Interviewer: The target is a blue (type 1) copper domain-containing protein from Chloroflexota, possibly just one domain of it.

Target sequence: MKAGERVRIELHNGDGVTHDLALPGLGRQTPLVMGKESVTALTFTAEASGVYTYLCSVSGHRQAGMEGRLLVTP

Starting minibinder: LREYIRLLEAVARSEGWEVVRARIEEDDGEPVAVVVRARRLDPATGRYRILNVVEQLSSPRPFTVPFAAGDSWQPIRATNLN

Co-folded model of the target and the binder:
């Protein structure tokens, strides 16, 4: 994705465990999603190019592998 | 697309992760994302942590990224709205 583009991200709950999706560098976070097959989402625009973290904010989940990086190009 | 792979690999390595693999995600034969998977040994547990580094290609087509806790899979679907 390029800086200035508007992006929708959906989180699909596949296991029925409580999760969310947070983008701390952009100050964005979904509501909690608790039911199996439930969906939550957020929309964002990253005005600055760079590398942004995404993670689950539920305690212990980031350490268990619920983290990544999104590249935003100029 | 190889240039994106190299860039995402560099991002992972710059944070101290070991690259495991790179792949191009496709939807109906069309590339929609580039994903680099990396790992880091967690000394507290003796297990590897996984990191995915993602370039969403500027496309209205959705893509899916692993967002997993252990064996649990939580697809993230991203769509460019421009």

Designer: Every structure and binding outcome here is computed, not measured in an experiment.

Interviewer: The first step makes two substitutions, N to V at position 52 and S to K at position 58. Is predicted binding tighter or looser?

Designer: Looser. Binder position 52 keeps its backbone hydrogen bonding with target R69, but K58 loses the hydrogen bond that serine makes to target E5. That loss may matter, though the two substitutions can't be separated. The starting design remains the current lead.

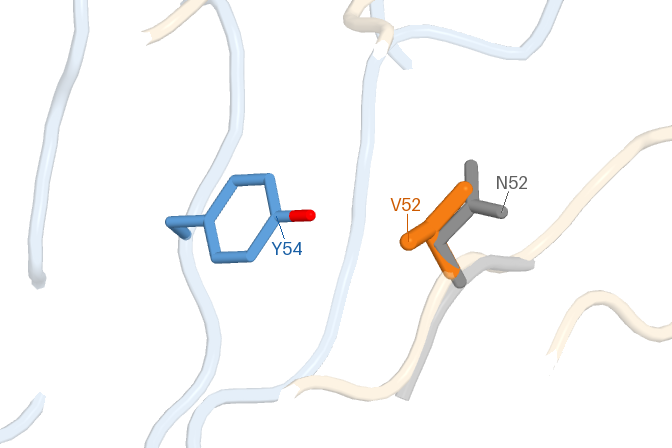
N to V at position 52 near target Y54, with the old side chain gray, the new one orange and target residues blue. Here and below, any dashes link polar atoms that lie close in one sampled model; only those that persist from model to model count as bonds in the text.

Interviewer: Does E to Y at position 15 impair binding?

Designer: Yes, severely, in the prediction. E15, on the binder's first helix, lies against target R69 and forms a salt bridge with it. Tyrosine is bulkier and uncharged, and the variant has no reliable bound position. The charge pair is probably important, so E15 stays.

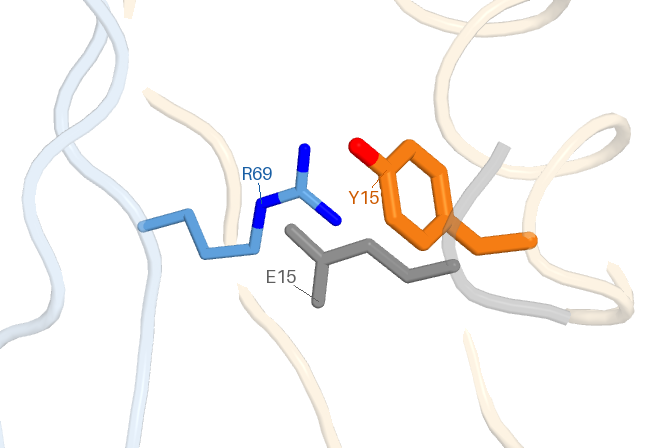
E to Y at position 15, with target R69.

Interviewer: Up, down or flat: binding after F to Q at position 67?

Designer: Predicted to be far down. The binder's F67 reaches from a loop into a largely hydrophobic patch of target L11, L21, Y54, L55, C56 and M66. Polar glutamine is presumably a poor substitute for the ring, and no convincing complex emerges. F67 stays.

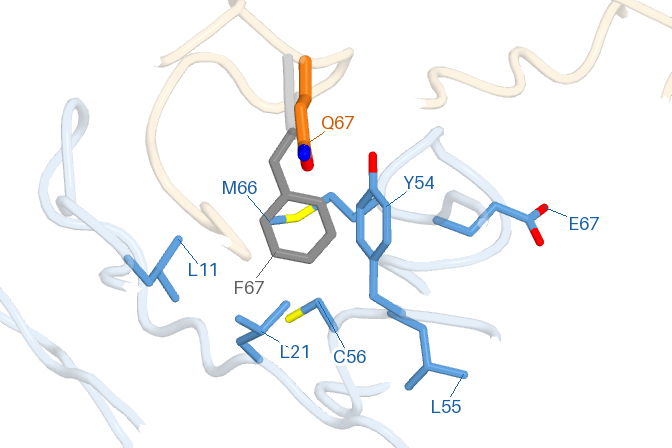
F to Q at position 67, laid onto the earlier design's pose, with target L11, L21, Y54, L55, C56, M66 and E67.

Interviewer: With V to I at position 54 and P to E at position 75, is binding tightened or loosened?

Designer: Tightened, by the look of the prediction. Both binder positions keep their strand pairing, 54 with target R69 and L71, and 75 with target H12. The longer I54 rests on target Y54 where valine touches L70, while E75 gives up proline's packing against H12. Binder W73 and Q74 also gain hydrogen bonds. Either substitution could be responsible, and both enter the current lead.

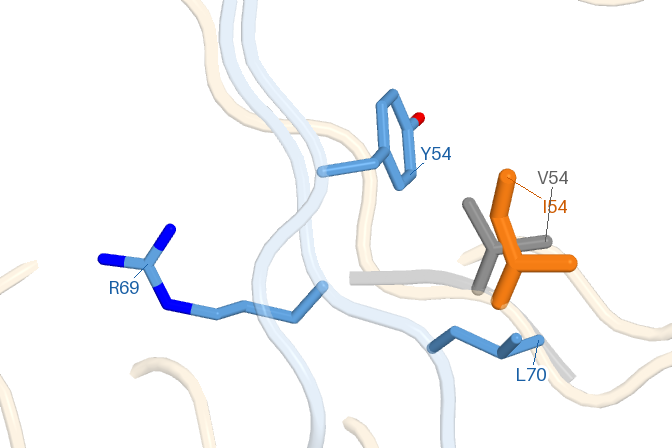
V to I at position 54, with target Y54, R69 and L70.

Interviewer: After E to D at position 55 and S to E at position 72, how well does the binder bind?

Designer: About as well as before, by prediction. Binder D55 keeps the hydrogen bond to the backbone of target M1 and touches L71. E72 loses serine's hydrogen bond to target D15, so that bond seems dispensable, unless other changes compensate. Neither is carried forward.

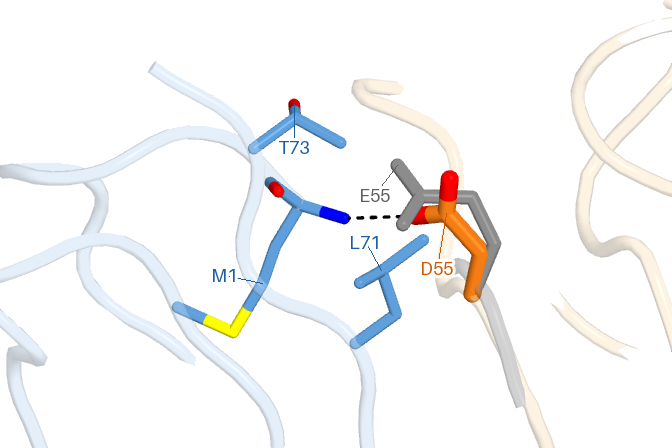
E to D at position 55, with target M1, L71 and T73.

Interviewer: Tighter or looser after L to W at position 51?

Designer: Much looser, as modelled. The binder's L51 sits on a strand, against target E67, G68 and R69. With tryptophan, the binder can't be placed with confidence, perhaps because the large ring doesn't fit so near the target's backbone. Leucine stays.

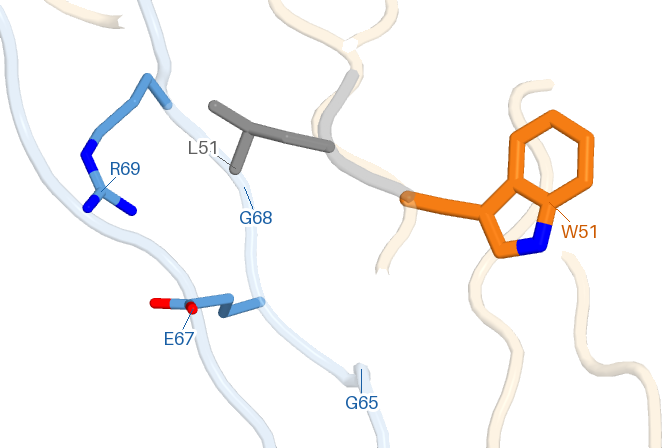
L to W at position 51, with target G65, E67, G68 and R69.

Interviewer: Does S to I at position 58 impair binding?

Designer: Yes, predicted binding falls sharply. Isoleucine can't replace this binder loop's hydrogen bond to target E5, and it finds no lasting contact of its own. Lysine loses the same bond in the first step, so a small hydroxyl side chain seems to suit the spot. S58 stays.

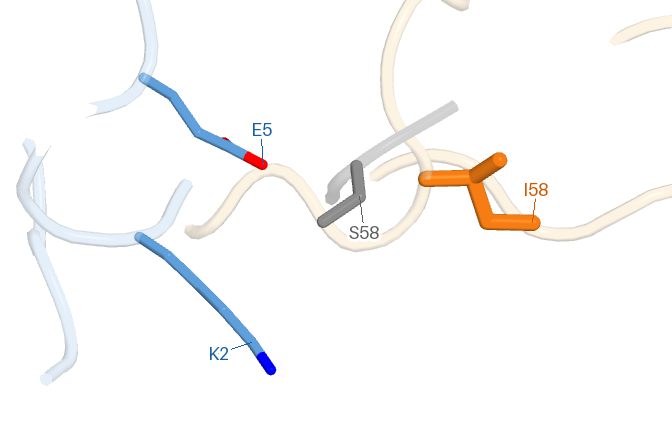
S to I at position 58, with target K2 and E5.

Interviewer: Up, down or flat after E to K at position 15 and E to R at position 75?

Designer: Far down in the model, with no dependable bound arrangement. Binder K15 would put a positive charge by target R69 in place of a salt bridge. That is my suspect, since tyrosine there also fares badly, while E75 contributes only backbone pairing with target H12. This step alone can't apportion blame, and neither is kept.

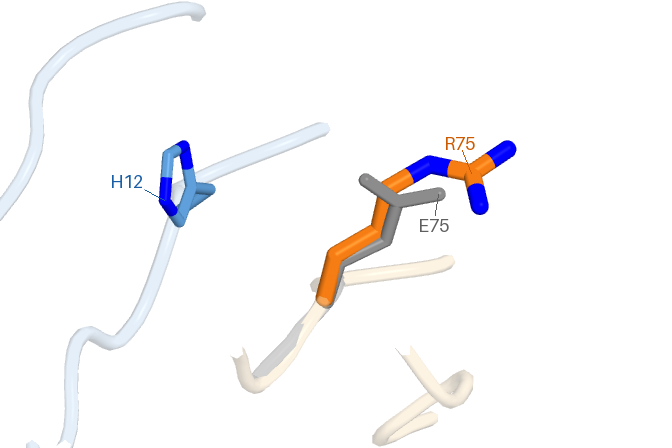
E to R at position 75, with target H12.

Interviewer: With Q to T at position 74, is binding tightened or loosened?

Designer: Tightened, the prediction suggests. Binder Q74 touches target L11, N13 and H19, with hydrogen bonds to H19 and the backbone of G14. Threonine keeps only the G14 bond, but binder I76 now settles against target I9, L11 and L21. The shorter residue may let its neighbor pack better into that hydrophobic surface. T74 joins the current lead.

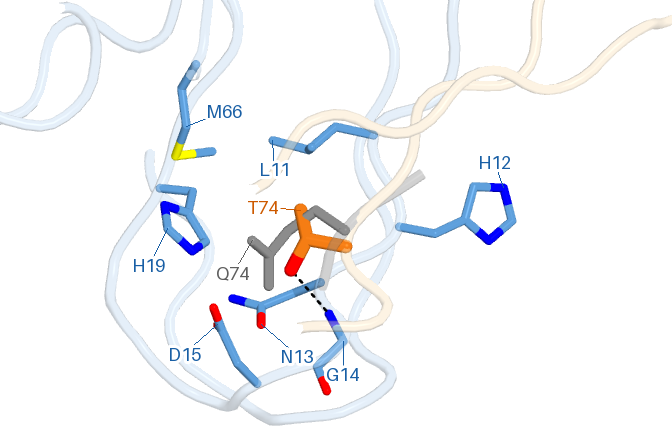
Q to T at position 74, with target L11, H12, N13, G14, D15, H19 and M66.

Interviewer: After F to L at position 67, how well does it bind?

Designer: Far less well, according to the model. Leucine still touches target Y54 and M66, but no longer L11, L21, L55 or C56. Together with the glutamine result, this suggests the patch needs the ring's size and shape as well as its hydrophobicity. The binder keeps F67.

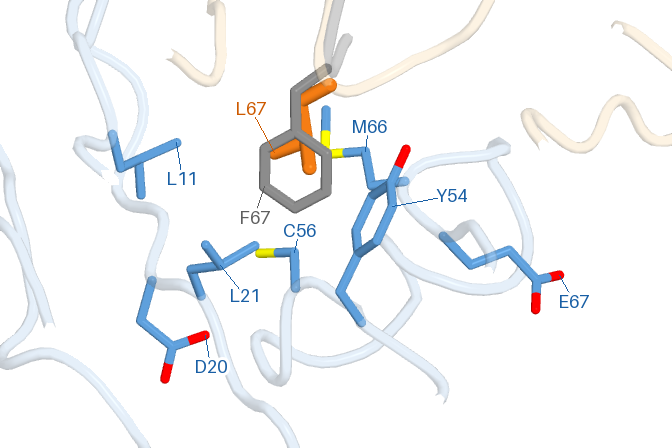
F to L at position 67, with target L11, D20, L21, Y54, C56, M66 and E67.

Interviewer: Tighter or looser after R to A at position 77?

Designer: Predicted to be much looser. Binder position 77 still pairs with target E10 through the backbone, but alanine removes the salt bridge to that same residue. Strand pairing alone apparently isn't enough here, so R77 stays.

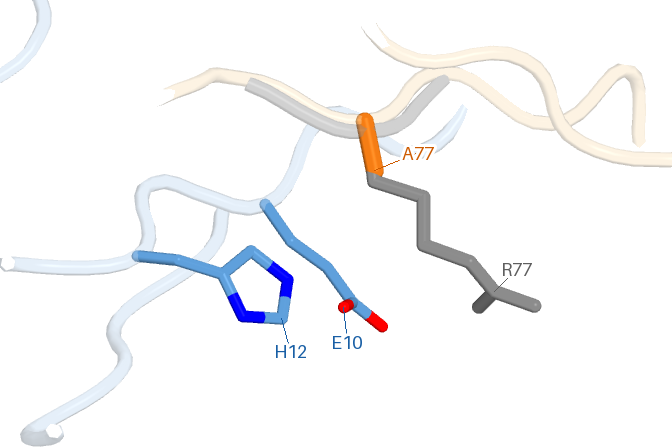
R to A at position 77, with target E10 and H12.

Interviewer: Does A to V at position 69 impair binding?

Designer: No, predicted binding is left intact. This binder loop residue touches target A64, and valine reaches M66 as well. There seems to be room for the larger group but no clear benefit, so the current lead keeps alanine.

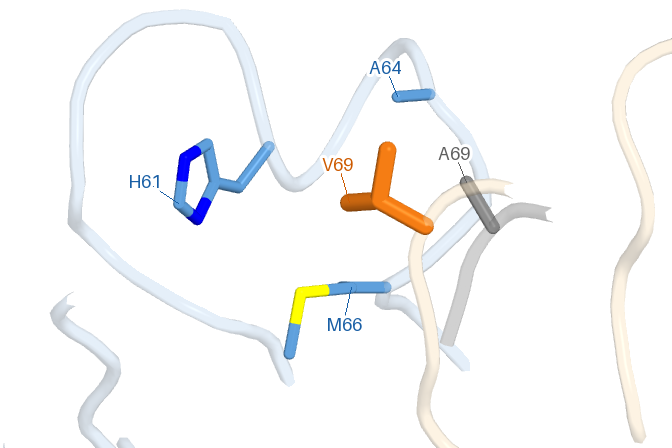
A to V at position 69, with target H61, A64 and M66.

Interviewer: Up, down or flat after V to P at position 11 and R to E at position 77?

Designer: Steeply down, as computed. Binder E77 replaces the salt bridge with a like charge beside target E10. P11 still touches target V51, but proline may distort the binder's helix, and binder E15 no longer packs against target R69. Both could hurt, although losing arginine is already costly in the alanine variant. Neither is kept.

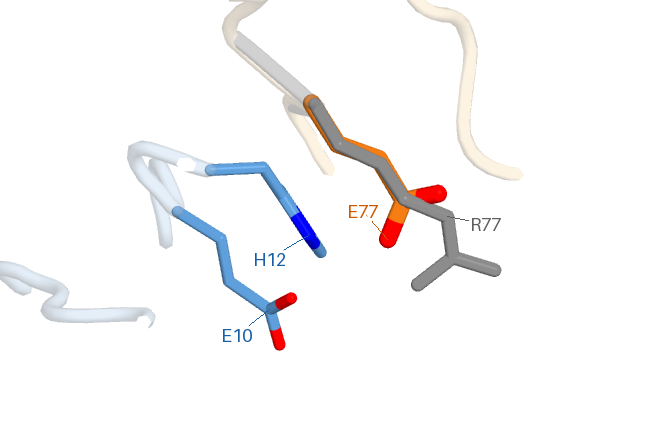
R to E at position 77, with target E10 and H12.

Interviewer: With E to R at position 55 and E to Y at position 75, is binding tightened or loosened?

Designer: Tightened, going by the model. Binder R55 gives up the hydrogen bond to target M1's backbone, but its long side chain lies along M1, L71 and T73 and hydrogen bonds to T73. Binder Y75 adds packing and another hydrogen bond with target H12, and binder R77 now packs against target E10. The credit can't be divided from this step, and both go into the current lead.

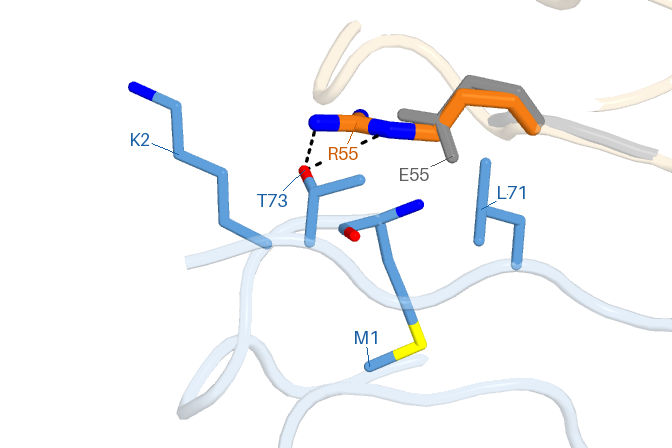
E to R at position 55, with target M1, K2, L71 and T73.

Interviewer: After Y to S at position 75, how well does it bind?

Designer: It is expected to bind about as well as before. Serine keeps the backbone pairing with target H12 and loses tyrosine's extra contacts. Those evidently add little, which points to binder R55 as the likelier source of the previous gain. Y75 stays.

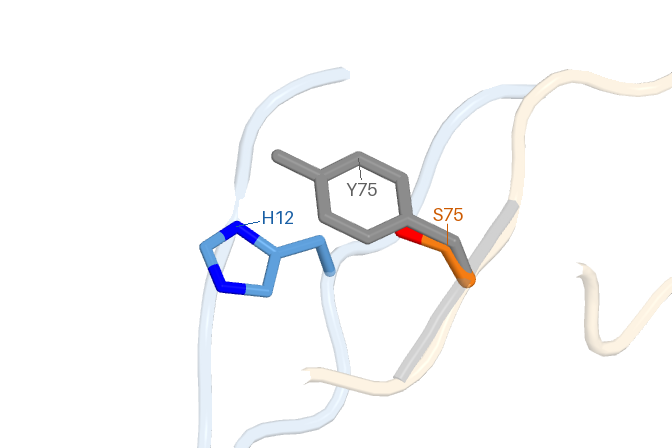
Y to S at position 75, with target H12.

Interviewer: Tighter or looser after L to K at position 51?

Designer: Far looser, in the prediction. Binder K51 still touches target E67 and R69, but loses G68 and brings a positive charge close to R69. Given the tryptophan result too, this site seems to prefer a medium-sized, uncharged side chain. L51 stays.

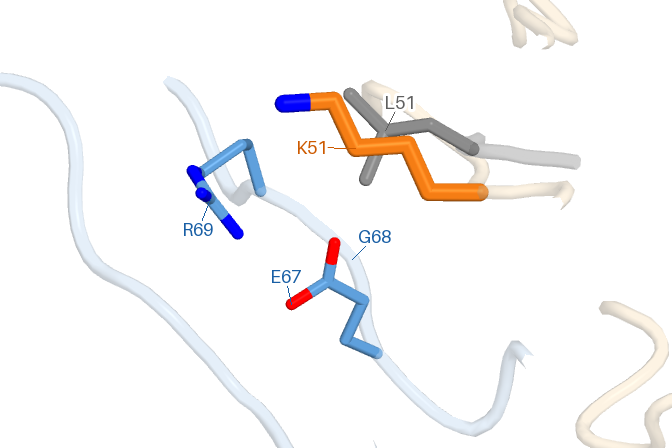
L to K at position 51, with target E67, G68 and R69.

Interviewer: Do L to E at position 7 and Q to R at position 56 impair binding?

Designer: Yes, the predicted loss is large. Binder E7 still touches target L71, but now sets a charge against a hydrophobic side chain. Binder R56 stays against target M1 without glutamine's backbone pairing. Elsewhere, binder R49 loses its hydrogen bonds to the backbone of target R62 and Q63. Either substitution might be the cause, and both are dropped.

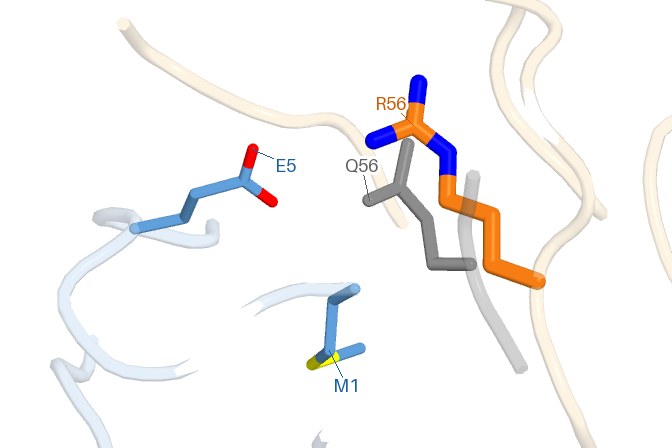
Q to R at position 56, with target M1 and E5.

Interviewer: Up, down or flat after Y to R at position 75?

Designer: Flat, as modelled, so Y75 stays. Arginine keeps the backbone pairing and packing with target H12, losing the extra hydrogen bond. Its tolerance here suggests that binder K15 explains the earlier loss when the two appear together, although the surrounding design differs.

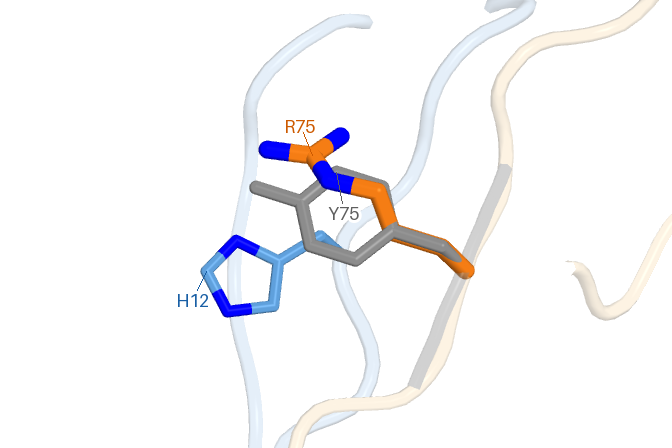
Y to R at position 75, with target H12.

Interviewer: Which design is best overall?

Designer: The current lead, predicted to bind far better than the start, in a confidently modelled complex. It carries V to I at position 54, E to R at position 55, Q to T at position 74 and P to Y at position 75.

Final sequence: LREYIRLLEAVARSEGWEVVRARIEEDDGEPVAVVVRARRLDPATGRYRILNVIRQLSSPRPFTVPFAAGDSWTYIRATNLN

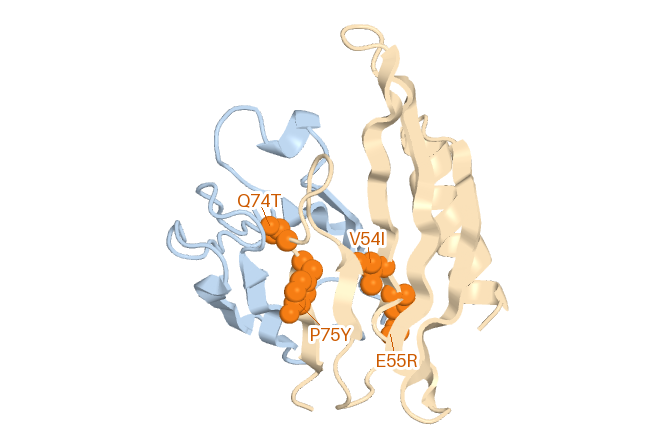
The whole final complex, with the target pale blue, the binder pale orange and side chains that differ from the start as orange spheres.

Interviewer: So what does this target want from a binder?

Designer: The predictions favor two binder strands paired with the target's backbone, one along R69 to L71 and the other along R6 to H12. The target's hydrophobic patch around L21 and Y54 is best served by phenylalanine at binder position 67, with I76 nearby and a short threonine at 74. They also favor glutamate at binder position 15 facing target R69, arginine at 77 facing target E10, leucine at 51 over target G68, and serine at 58 by target E5.

Binder R55 probably helps, while I54 arrives in a favorable pair without being tested alone. Binder position 75 accepts varied side chains, and 69 takes alanine or valine. The predictions argue against shrinking the ring at 67, putting a bulky ring or positive charge at 51, losing the hydrogen bond at 58, and removing or reversing the charges at 15 and 77.